# Minibinder design against an NYN domain-containing protein

Target sequence: MQSKEQRIGVLVDVQNLYYSARGLYKRRVNFKEVLREAVKGRKLIRAIAYVIKSDIIKEKSFFDALGKIGYEVKSKDLQIFIGGTKKGDWDIGIAMDAIELANKLDTIVIASGDGDFIQLVQHLRMAFGCRVESMSFGKSTSGKLIEEVDEFTDLDKNKKFLIKEQPRREPPKKEQPKREPPKKEPAKK

Starting binder: RSRREYIKKELRRIASLLFIAAMRIKKMIESSKGKNKKKKKKLRKEAAFLKYMRKKFERLLRALQ

Co-folded model of the target and the binder:
């Protein structure tokens, strides 16, 4: 049973949600709405967003926006392993933070669909007695993870979790093919 | 009361260390490409043992609650 008095920790695997939304909808995630839905008017104790800096997600403005929403941002660089494999994930870091916080929380919300979190969910519930909820895009979420959590919020079910398409609509006048030059040449100014 | 709570705290700490150790081994296996199949099999056995031990501590914690 959920109560407004529940002490809530929210741990967001930014890369998992980011790549799911991009792959499924070619849109960005609305992390403000994710946090609002995770909390559901309960008592928010910690909200942490875990980010891996990469060619796609490295702008300071993105990190600043997460902070303004209310997330504590933890970031690390993408690592290159022997053999040229590029790896970066926060799975162990998220697990360690969840364990450190568990005694202070009634509910832990893990925003990721990654099945690697199944064992963490089991551990938090069994060793600490925590309620564990998860949030992710159901189309890209492990079915076993959905079965293990106390509640699953499917981000596919509401467009509010996606950022609306923004202003790429008003470029300078239309750019036209060479064979049929426009009456005007606005893009070349 | 404080003795029981101290024991629970230490059991949670041990179970959590076992969990993290198993998770680290699993990540090592996943990051190995074209690697020694015999070594990976040994690592899987070690991770499975750590998981087994973790589960025993978790069951003990439930019995104390």
């Amino acid at each position: 049973m959920q109560s407004k008095e529940q002490r809530i920790g929210v741990l967001v695997d930014v890369q998992n949600l980011y790549y799911s939304a991009r792959g499924l909808y070619k849109r960005r995630v609305n992390f403000k709405e994710v946090l609002r839905e995770a909390v559901k008017g309960r008592k928010l104790i910690r909200a942490i967003a875990y980010v891996i800096k990469s060619d796609i997600i490295k702008e300071k403005s993105f990190f600043d926006a997460l902070g303004k929403i209310g997330y504590e941002v933890k970031s690390k660089d993408l690592q290159i392993f022997i053999g040229g494999t590029k790896k970066g994930d926060w799975d162990i870091g998220i697990a360690m933070d969840a364990i450190e916080l568990a005694n202070k929380l009634d509910t832990i919300v893990i925003a990721s669909g990654d099945g690697d979190f199944i064992q963490l969910v089991q551990h938090l519930r069994m060793a600490f007695g925590c309620r564990v909820e998860s949030m992710s895009f159901g189309k890209s979420t492990s079915g076993k993870l959905i079965e293990e959590v106390d509640e699953f919020t499917d981000l596919d079910k509401n467009k509010k979790f996606l950022i609306k398409e923004q202003p790429r609509r008003e470029p300078p006048k239309k750019e036209q093919p060479k064979r049929e030059p426009p009456k005007k040449e606005p893009a070349k100014k | 009361r404080s003795r029981r709570e101290y024991i629970k705290k230490e059991l949670r700490r041990i179970a959590s260390l076992l969990f993290i150790a198993a998770m680290r081994i699993k990540k090592m296996i996943e990051s190995s490409k074209g690697k020694n199949k015999k070594k990976k099999k040994k690592l899987r056995k070690e991770a499975a043992f750590l998981k087994y031990m973790r589960k025993k501590f978790e069951r003990l914690l439930r019995a104390l609650q």

Every structure and outcome described here was computed, and none was measured in an experiment.

## Step 1: E30K, R54Y, E58K

For E30K, R54Y and E58K together, the model expected binding to rise. On binder helix 1, Glu30 had sat near the target's like-charged Asp116, whereas Lys30 formed a salt bridge with it, plausibly turning repulsion into attraction. On helix 2, Arg54 had hydrogen-bonded to target Gln119; Tyr54 bonded to target His123 instead and still lay against that ring. Lys58 lost the glutamate's bond to His123 but stayed against target Met126. The three effects could not be separated, and this variant became the parent sequence.

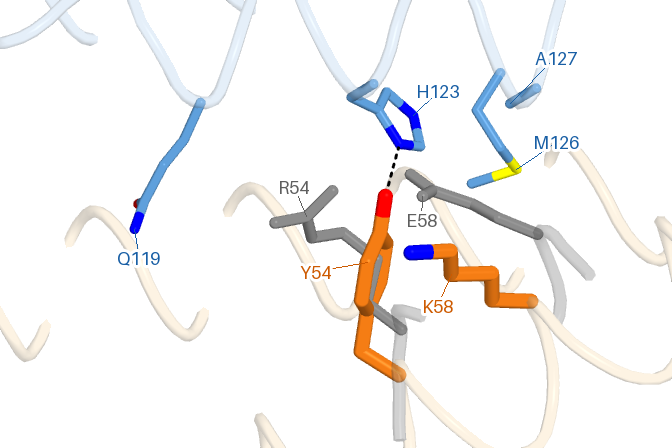
R54Y and E58K near target Gln119, His123 and Met126, with old side chains in gray, new ones in orange and target residues in blue. Throughout, dashed lines are the polar contacts of just the one model drawn; the text counts only contacts that most of the models share.

## Step 2: R12P, R24M, K58P

One would expect the R12P, R24M, K58P variant to bind much more weakly than the parent sequence. Pro12 still touched target Ala127 and Phe128 but lacked the arginine's hydrogen bond to the Ala127 backbone. Met24 and Pro58 kept their predecessors' contacts with target Ile92 and Met126, respectively. Proline cannot donate a backbone hydrogen bond, so placing one in each helix probably destabilized the binder. The substitutions were dropped.

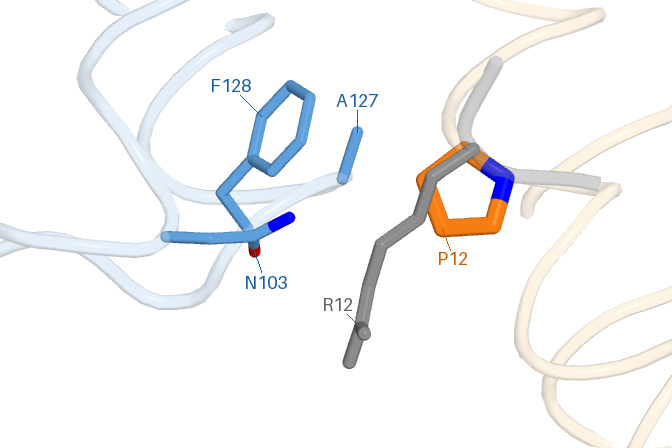
R12P with target Asn103, Ala127 and Phe128.

## Step 3: I20V, M23S, L61M

Combining I20V, M23S and L61M was predicted to reduce affinity sharply, and no reliable complex emerged. In the parent, Ile20 rested on target Ala95, Met96 and Ile99, Met23 on Asp91, Ile92 and Ala95, and Leu61 on Ala127. Shortening two neighboring helix 1 side chains may have left this largely nonpolar patch underfilled. The parent was kept.

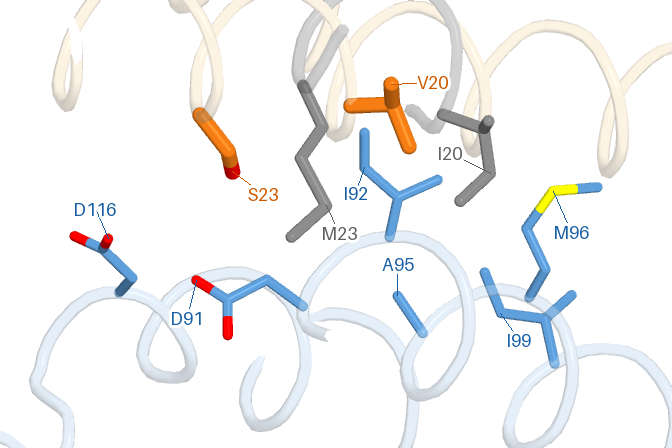
I20V and M23S with target Ile92, Ala95, Met96 and Ile99.

## Step 4: R12P, K27I, K58D

With R12P, K27I and K58D, the model expected binding to fall steeply and could not place the binder with confidence. Lys27 had formed salt bridges with target Asp89, Asp91 and Asp116, which isoleucine cannot do. That loss was a plausible cause, though the helix 1 proline and the charge reversal beside target Met126 may also have mattered. None was retained.

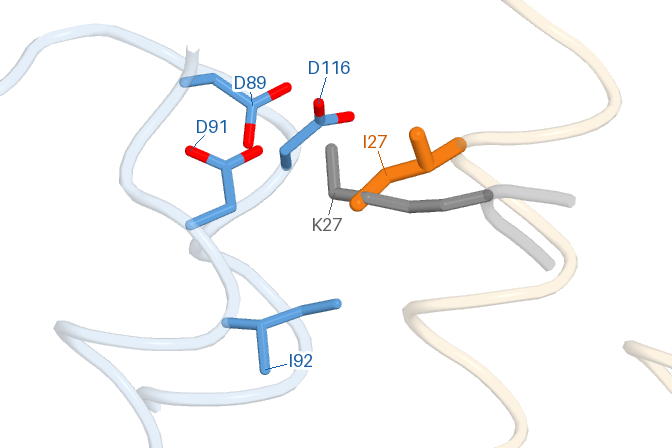
K27I with target Asp89, Asp91, Ile92 and Asp116.

## Step 5: S16W, I20M, M23L

One would expect the S16W, I20M, M23L variant to bind far less tightly than the parent, and its position on the target was uncertain. Binder Ser16 had fitted against target Ile99 while hydrogen-bonding to His123, a space that tryptophan may have overfilled. The other substitutions stayed hydrophobic but reshaped the surface facing target Ala95. The parent stood.

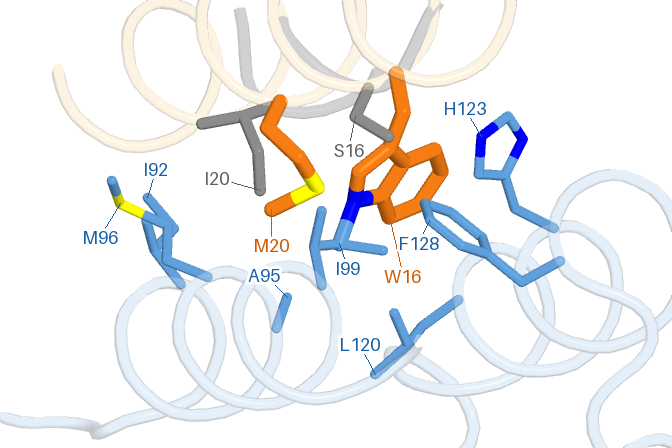
S16W and I20M with target Ala95, Met96, Ile99 and His123.

## Step 6: L17R, F19V, K26R

The set L17R, F19V and K26R was predicted to reduce affinity. Binder Phe19 had contacted target Gln119, Leu120 and His123, and the shorter valine no longer reached Leu120. Arg26 gained a hydrogen bond to Gln119, which the lysine had only grazed, while position 17 had no lasting target contact either way. The lost hydrophobic packing may have outweighed the new bond. The set was discarded.

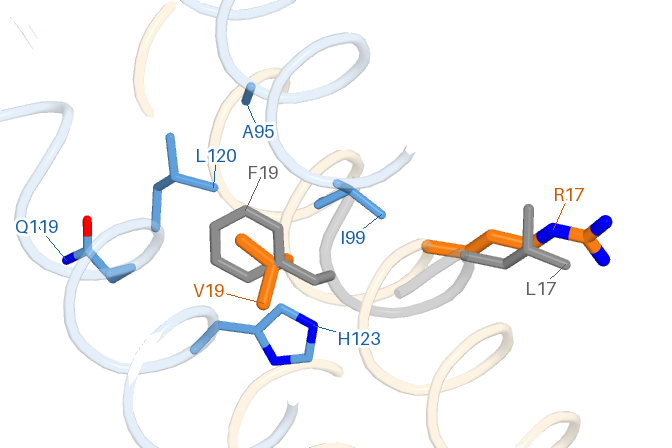
F19V and L17R with target Gln119, Leu120 and His123.

## Step 7: F19R, K26R, L61I

For F19R, K26R and L61I, the model expected a large drop in binding and found no dependable arrangement. Arginine at binder position 19 would bring a charge to the hydrophobic contact with target Leu120, which was probably costly. Isoleucine also changed the shape facing target Ala127. Arg26 had been compatible with a defined complex in step 6. The parent was unchanged.

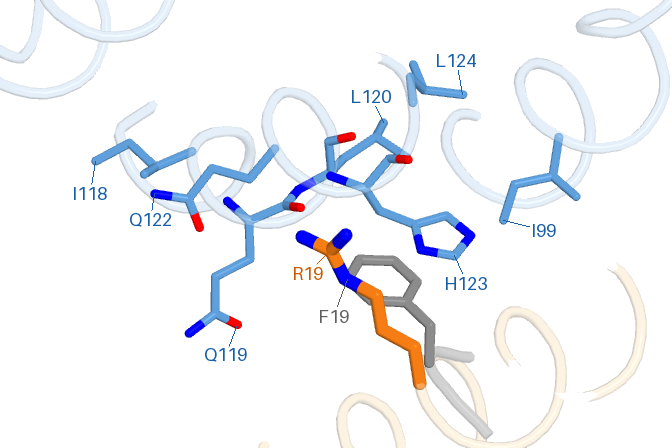
F19R, laid onto the parent's pose, with target Gln119, Leu120 and His123.

## Step 8: R12L, R24S, L61Q

One would expect the R12L, R24S, L61Q variant to bind much more weakly, and no clear binding mode was found. Leu12 could not reproduce the arginine's hydrogen bond to the backbone of target Ala127, and Gln61 put a polar group where leucine had touched that residue. Serine was probably too short to replace Arg24 against target Ile92. All three were dropped.

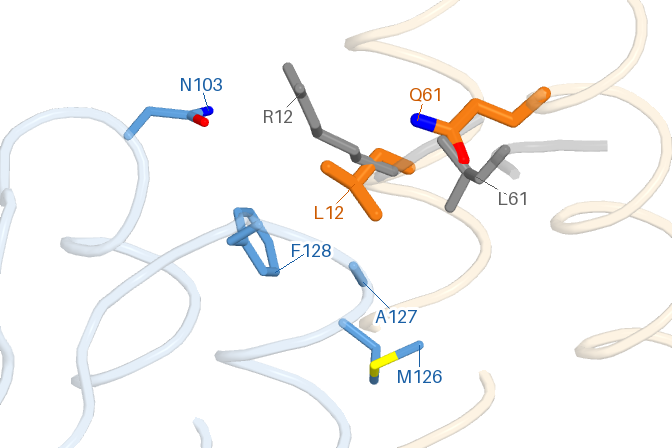
R12L and L61Q with target Met126, Ala127 and Phe128.

## Step 9: R24K, Y52R, R62L

Together, R24K, Y52R and R62L were predicted to preserve affinity. Lys24 lay against target Ile92 as arginine had, suggesting that either long side chain would serve. Binder position 52 had no persistent target contact before or after. Leu62 added packing on target Met126, while binder Gln65 lost the hydrogen bond to the Met126 backbone that it had acquired in step 1. With no clear gain, the parent was kept.

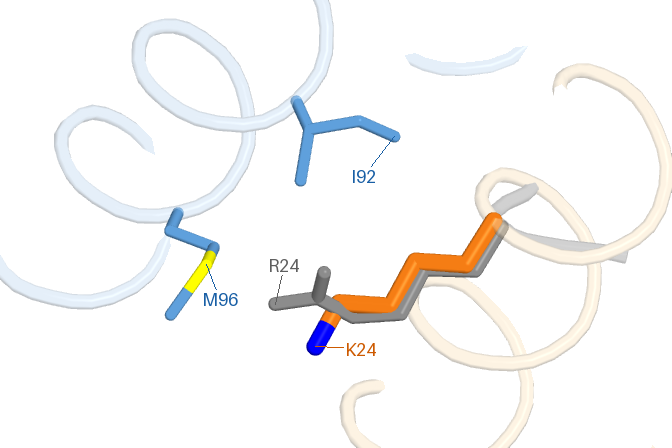
R24K with target Ile92 and Met96.

## Step 10: R12I, F19W, Q65E

For R12I, F19W and Q65E, the model expected binding to fall sharply, leaving no trustworthy complex. The side chains of Ile12 and of Glu65, at the binder's end, could not donate the hydrogen bonds previously made to the backbones of target Ala127 and Met126. Trp19 may also have been too bulky beside target Leu120 and His123. The variant was set aside.

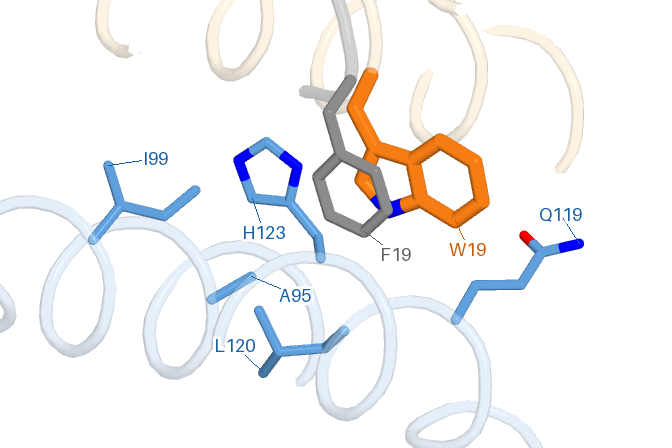
F19W, laid onto the parent's pose, with target Gln119, Leu120 and His123.

## Step 11: R12W, I20L, Y54M

One would expect the R12W, I20L, Y54M variant to bind far more weakly, and the model could not settle its placement. Methionine lacked the ring and hydroxyl that Tyr54 had presented to target His123. Trp12 put a rigid bulk where flexible arginine had met target Ala127 and Phe128, and Leu20 shifted the branching against target Met96 and Ile99. Any of these could have contributed, and none was kept.

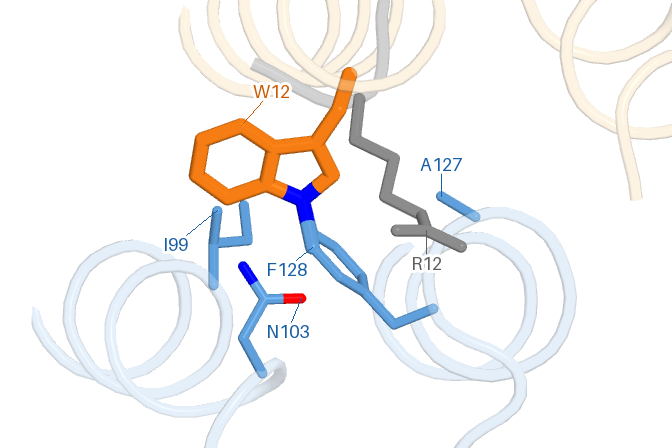
R12W with target Asn103, Ala127 and Phe128.

## Step 12: A15G, F19I, M23Q

The combination of A15G, F19I and M23Q was predicted to reduce affinity greatly, with no convincing bound structure. Binder Ala15 had only brushed target His123, but glycine tends to loosen a helix. Ile19 offered less reach toward target Leu120, and Gln23 brought a polar amide to target Ile92 and Ala95, so hydrophobic packing probably suffered. The parent remained.

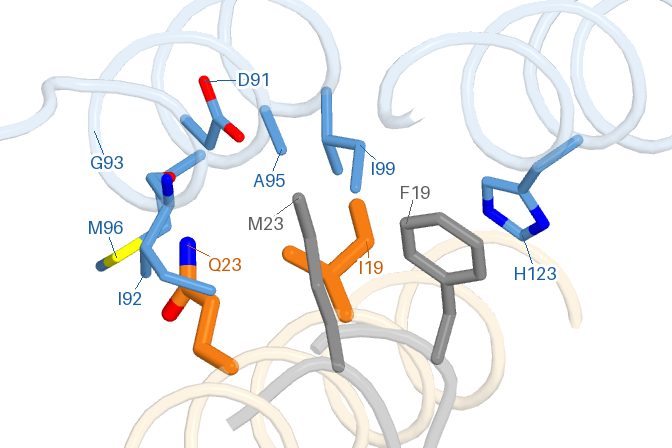
F19I and M23Q, laid onto the parent's pose, with target Ile92, Ala95, Ile99 and His123.

## Step 13: R12D, I20H, M23K

With R12D, I20H and M23K, the model expected much weaker binding and gave no reliable complex. Aspartate lacked the arginine's length and its donor for the target Ala127 backbone. His20 and Lys23 put polar or charged groups on the target's nonpolar stretch from Ile92 to Ile99, where shedding water would probably be expensive. These substitutions were discarded.

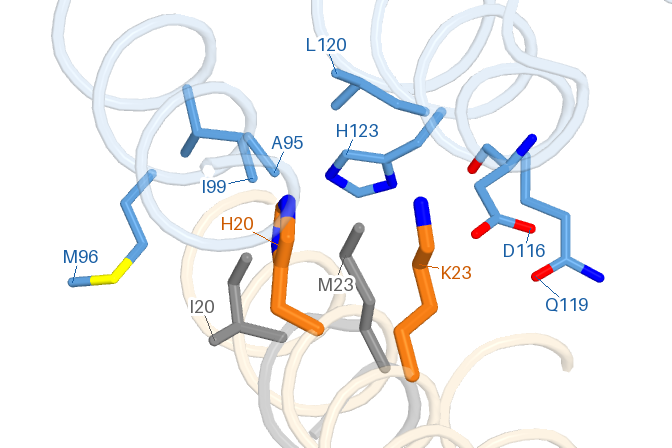
M23K and I20H, laid onto the parent's pose, with target Ala95, Met96, Ile99 and Asp116.

## Step 14: F19V, M23K, K26F

One would expect the F19V, M23K, K26F variant to bind far less tightly, and its orientation was unresolved. Val19 had already fallen short of target Leu120 in step 6. The larger decline here could have come from a charge replacing Met23 against target Ile92 and Ala95, or from phenylalanine replacing Lys26 near polar target Gln119. The parent was retained.

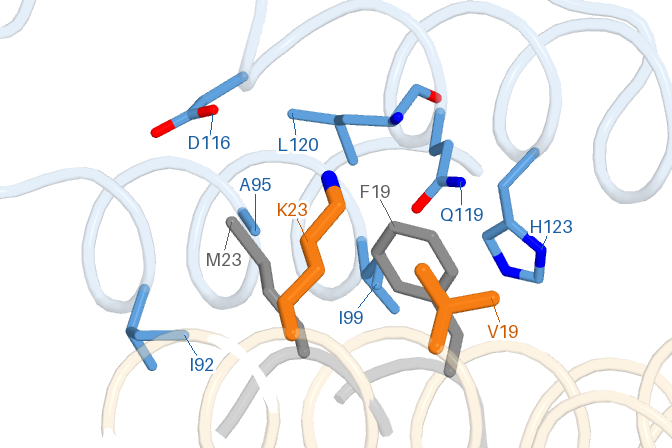
F19V and M23K, laid onto the parent's pose, with target Ile92, Ala95, Asp116 and Leu120.

## Step 15: K8I, A15L, L61F

The set K8I, A15L and L61F was predicted to enhance affinity. Binder Leu61 had touched only target Ala127, whereas Phe61 covered Met126 too. Leu15 lightly touched target His123 and Met126, and position 8 stayed without stable contact. Elsewhere, Tyr54 reached target Met126 and Phe19 regained a contact with target Ile99 lost in step 1, although Gln65 gave up its hydrogen bond. Broader hydrophobic coverage plausibly explained the gain, though no substitution was tested alone. This became the parent sequence.

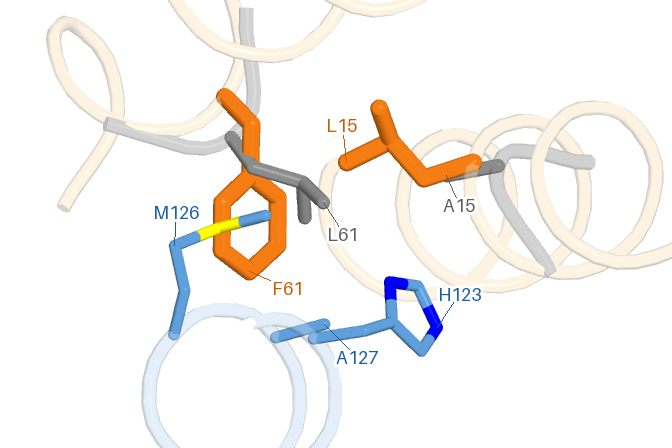
L61F and A15L with target His123, Met126 and Ala127.

## Step 16: S16M, F19A, K26R

For S16M, F19A and K26R, the model expected binding to fall far below that of the new parent, and no firm placement emerged. Alanine removed the ring that had contacted target Ile99, Gln119, Leu120 and His123. Methionine could not match the serine's hydrogen bond to His123. These losses seemed likelier causes than the conservative change near target Gln119, and the parent was kept.

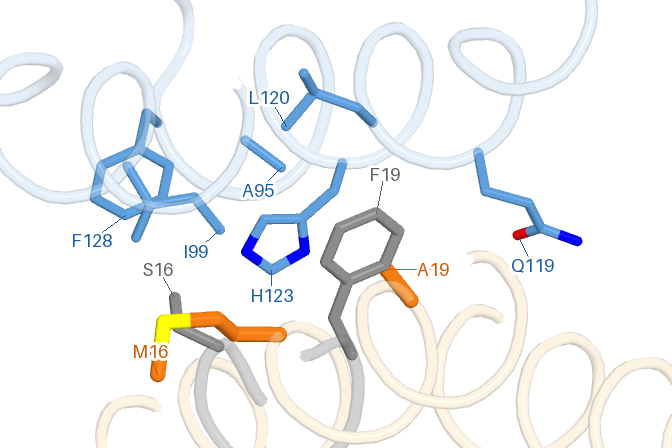
F19A and S16M with target Ile99, Gln119, Leu120 and His123.

## Step 17: S16N, F19L, M53Q

One would expect the S16N, F19L, M53Q variant to bind about as tightly as the parent. Asn16 kept the serine's contact with target Ile99 and hydrogen bond to His123, and also reached Phe128. Leu19 lost Ile99 but held Gln119, Leu120 and His123. Binder Lys26 formed a salt bridge with target Asp116, while position 53 had no regular target contact in either form. Gains and losses apparently balanced, so the parent stayed.

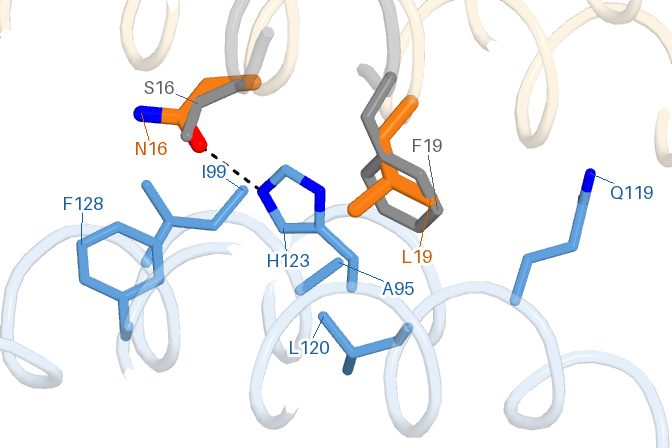
F19L and S16N with target Ile99, Leu120, His123 and Phe128.

## The final design

The best design came from step 15 and carried K8I, A15L, E30K, R54Y, E58K and L61F. It was predicted to bind far better than the starting binder, with a confidently modelled interface.

Final sequence: RSRREYIIKELRRILSLLFIAAMRIKKMIKSSKGKNKKKKKKLRKEAAFLKYMYKKFKRLFRALQ

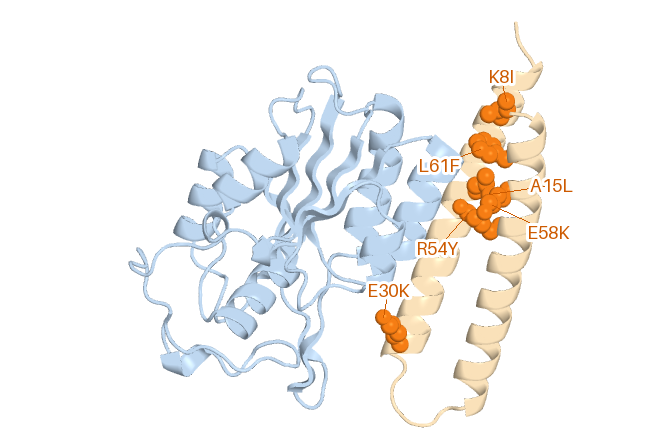
The final complex, with the target in pale blue, the binder in pale orange and side chains that differ from the start as orange spheres.

## What the target wants from a binder

Because substitutions always came in groups, these preferences are inferences. The predictions favored a hydrophobic center on binder helix 1, with Ile20 and Met23 covering target Ile92, Ala95, Met96 and Ile99. Every variant altering either fared much worse. Position 19 needed a hydrophobic side chain reaching target Leu120: phenylalanine served and leucine appeared tolerable.

Around that center, the predictions favored lysines at binder positions 27 and 30 facing the target's acidic cluster of Asp89, Asp91 and Asp116. They also favored Arg12 bonding to the target Ala127 backbone, serine or asparagine at 16 bonding to target His123, and arginine or lysine at 24 along target Ile92. On helix 2, the preferred arrangement had Tyr54 at target His123 and Phe61 across Met126 and Ala127, with Lys58 alongside.

The predictions argued against prolines within the helices, acidic residues facing target Asp116, bulky hydrophobic residues at binder position 16, and very small or charged side chains at positions 19 and 23.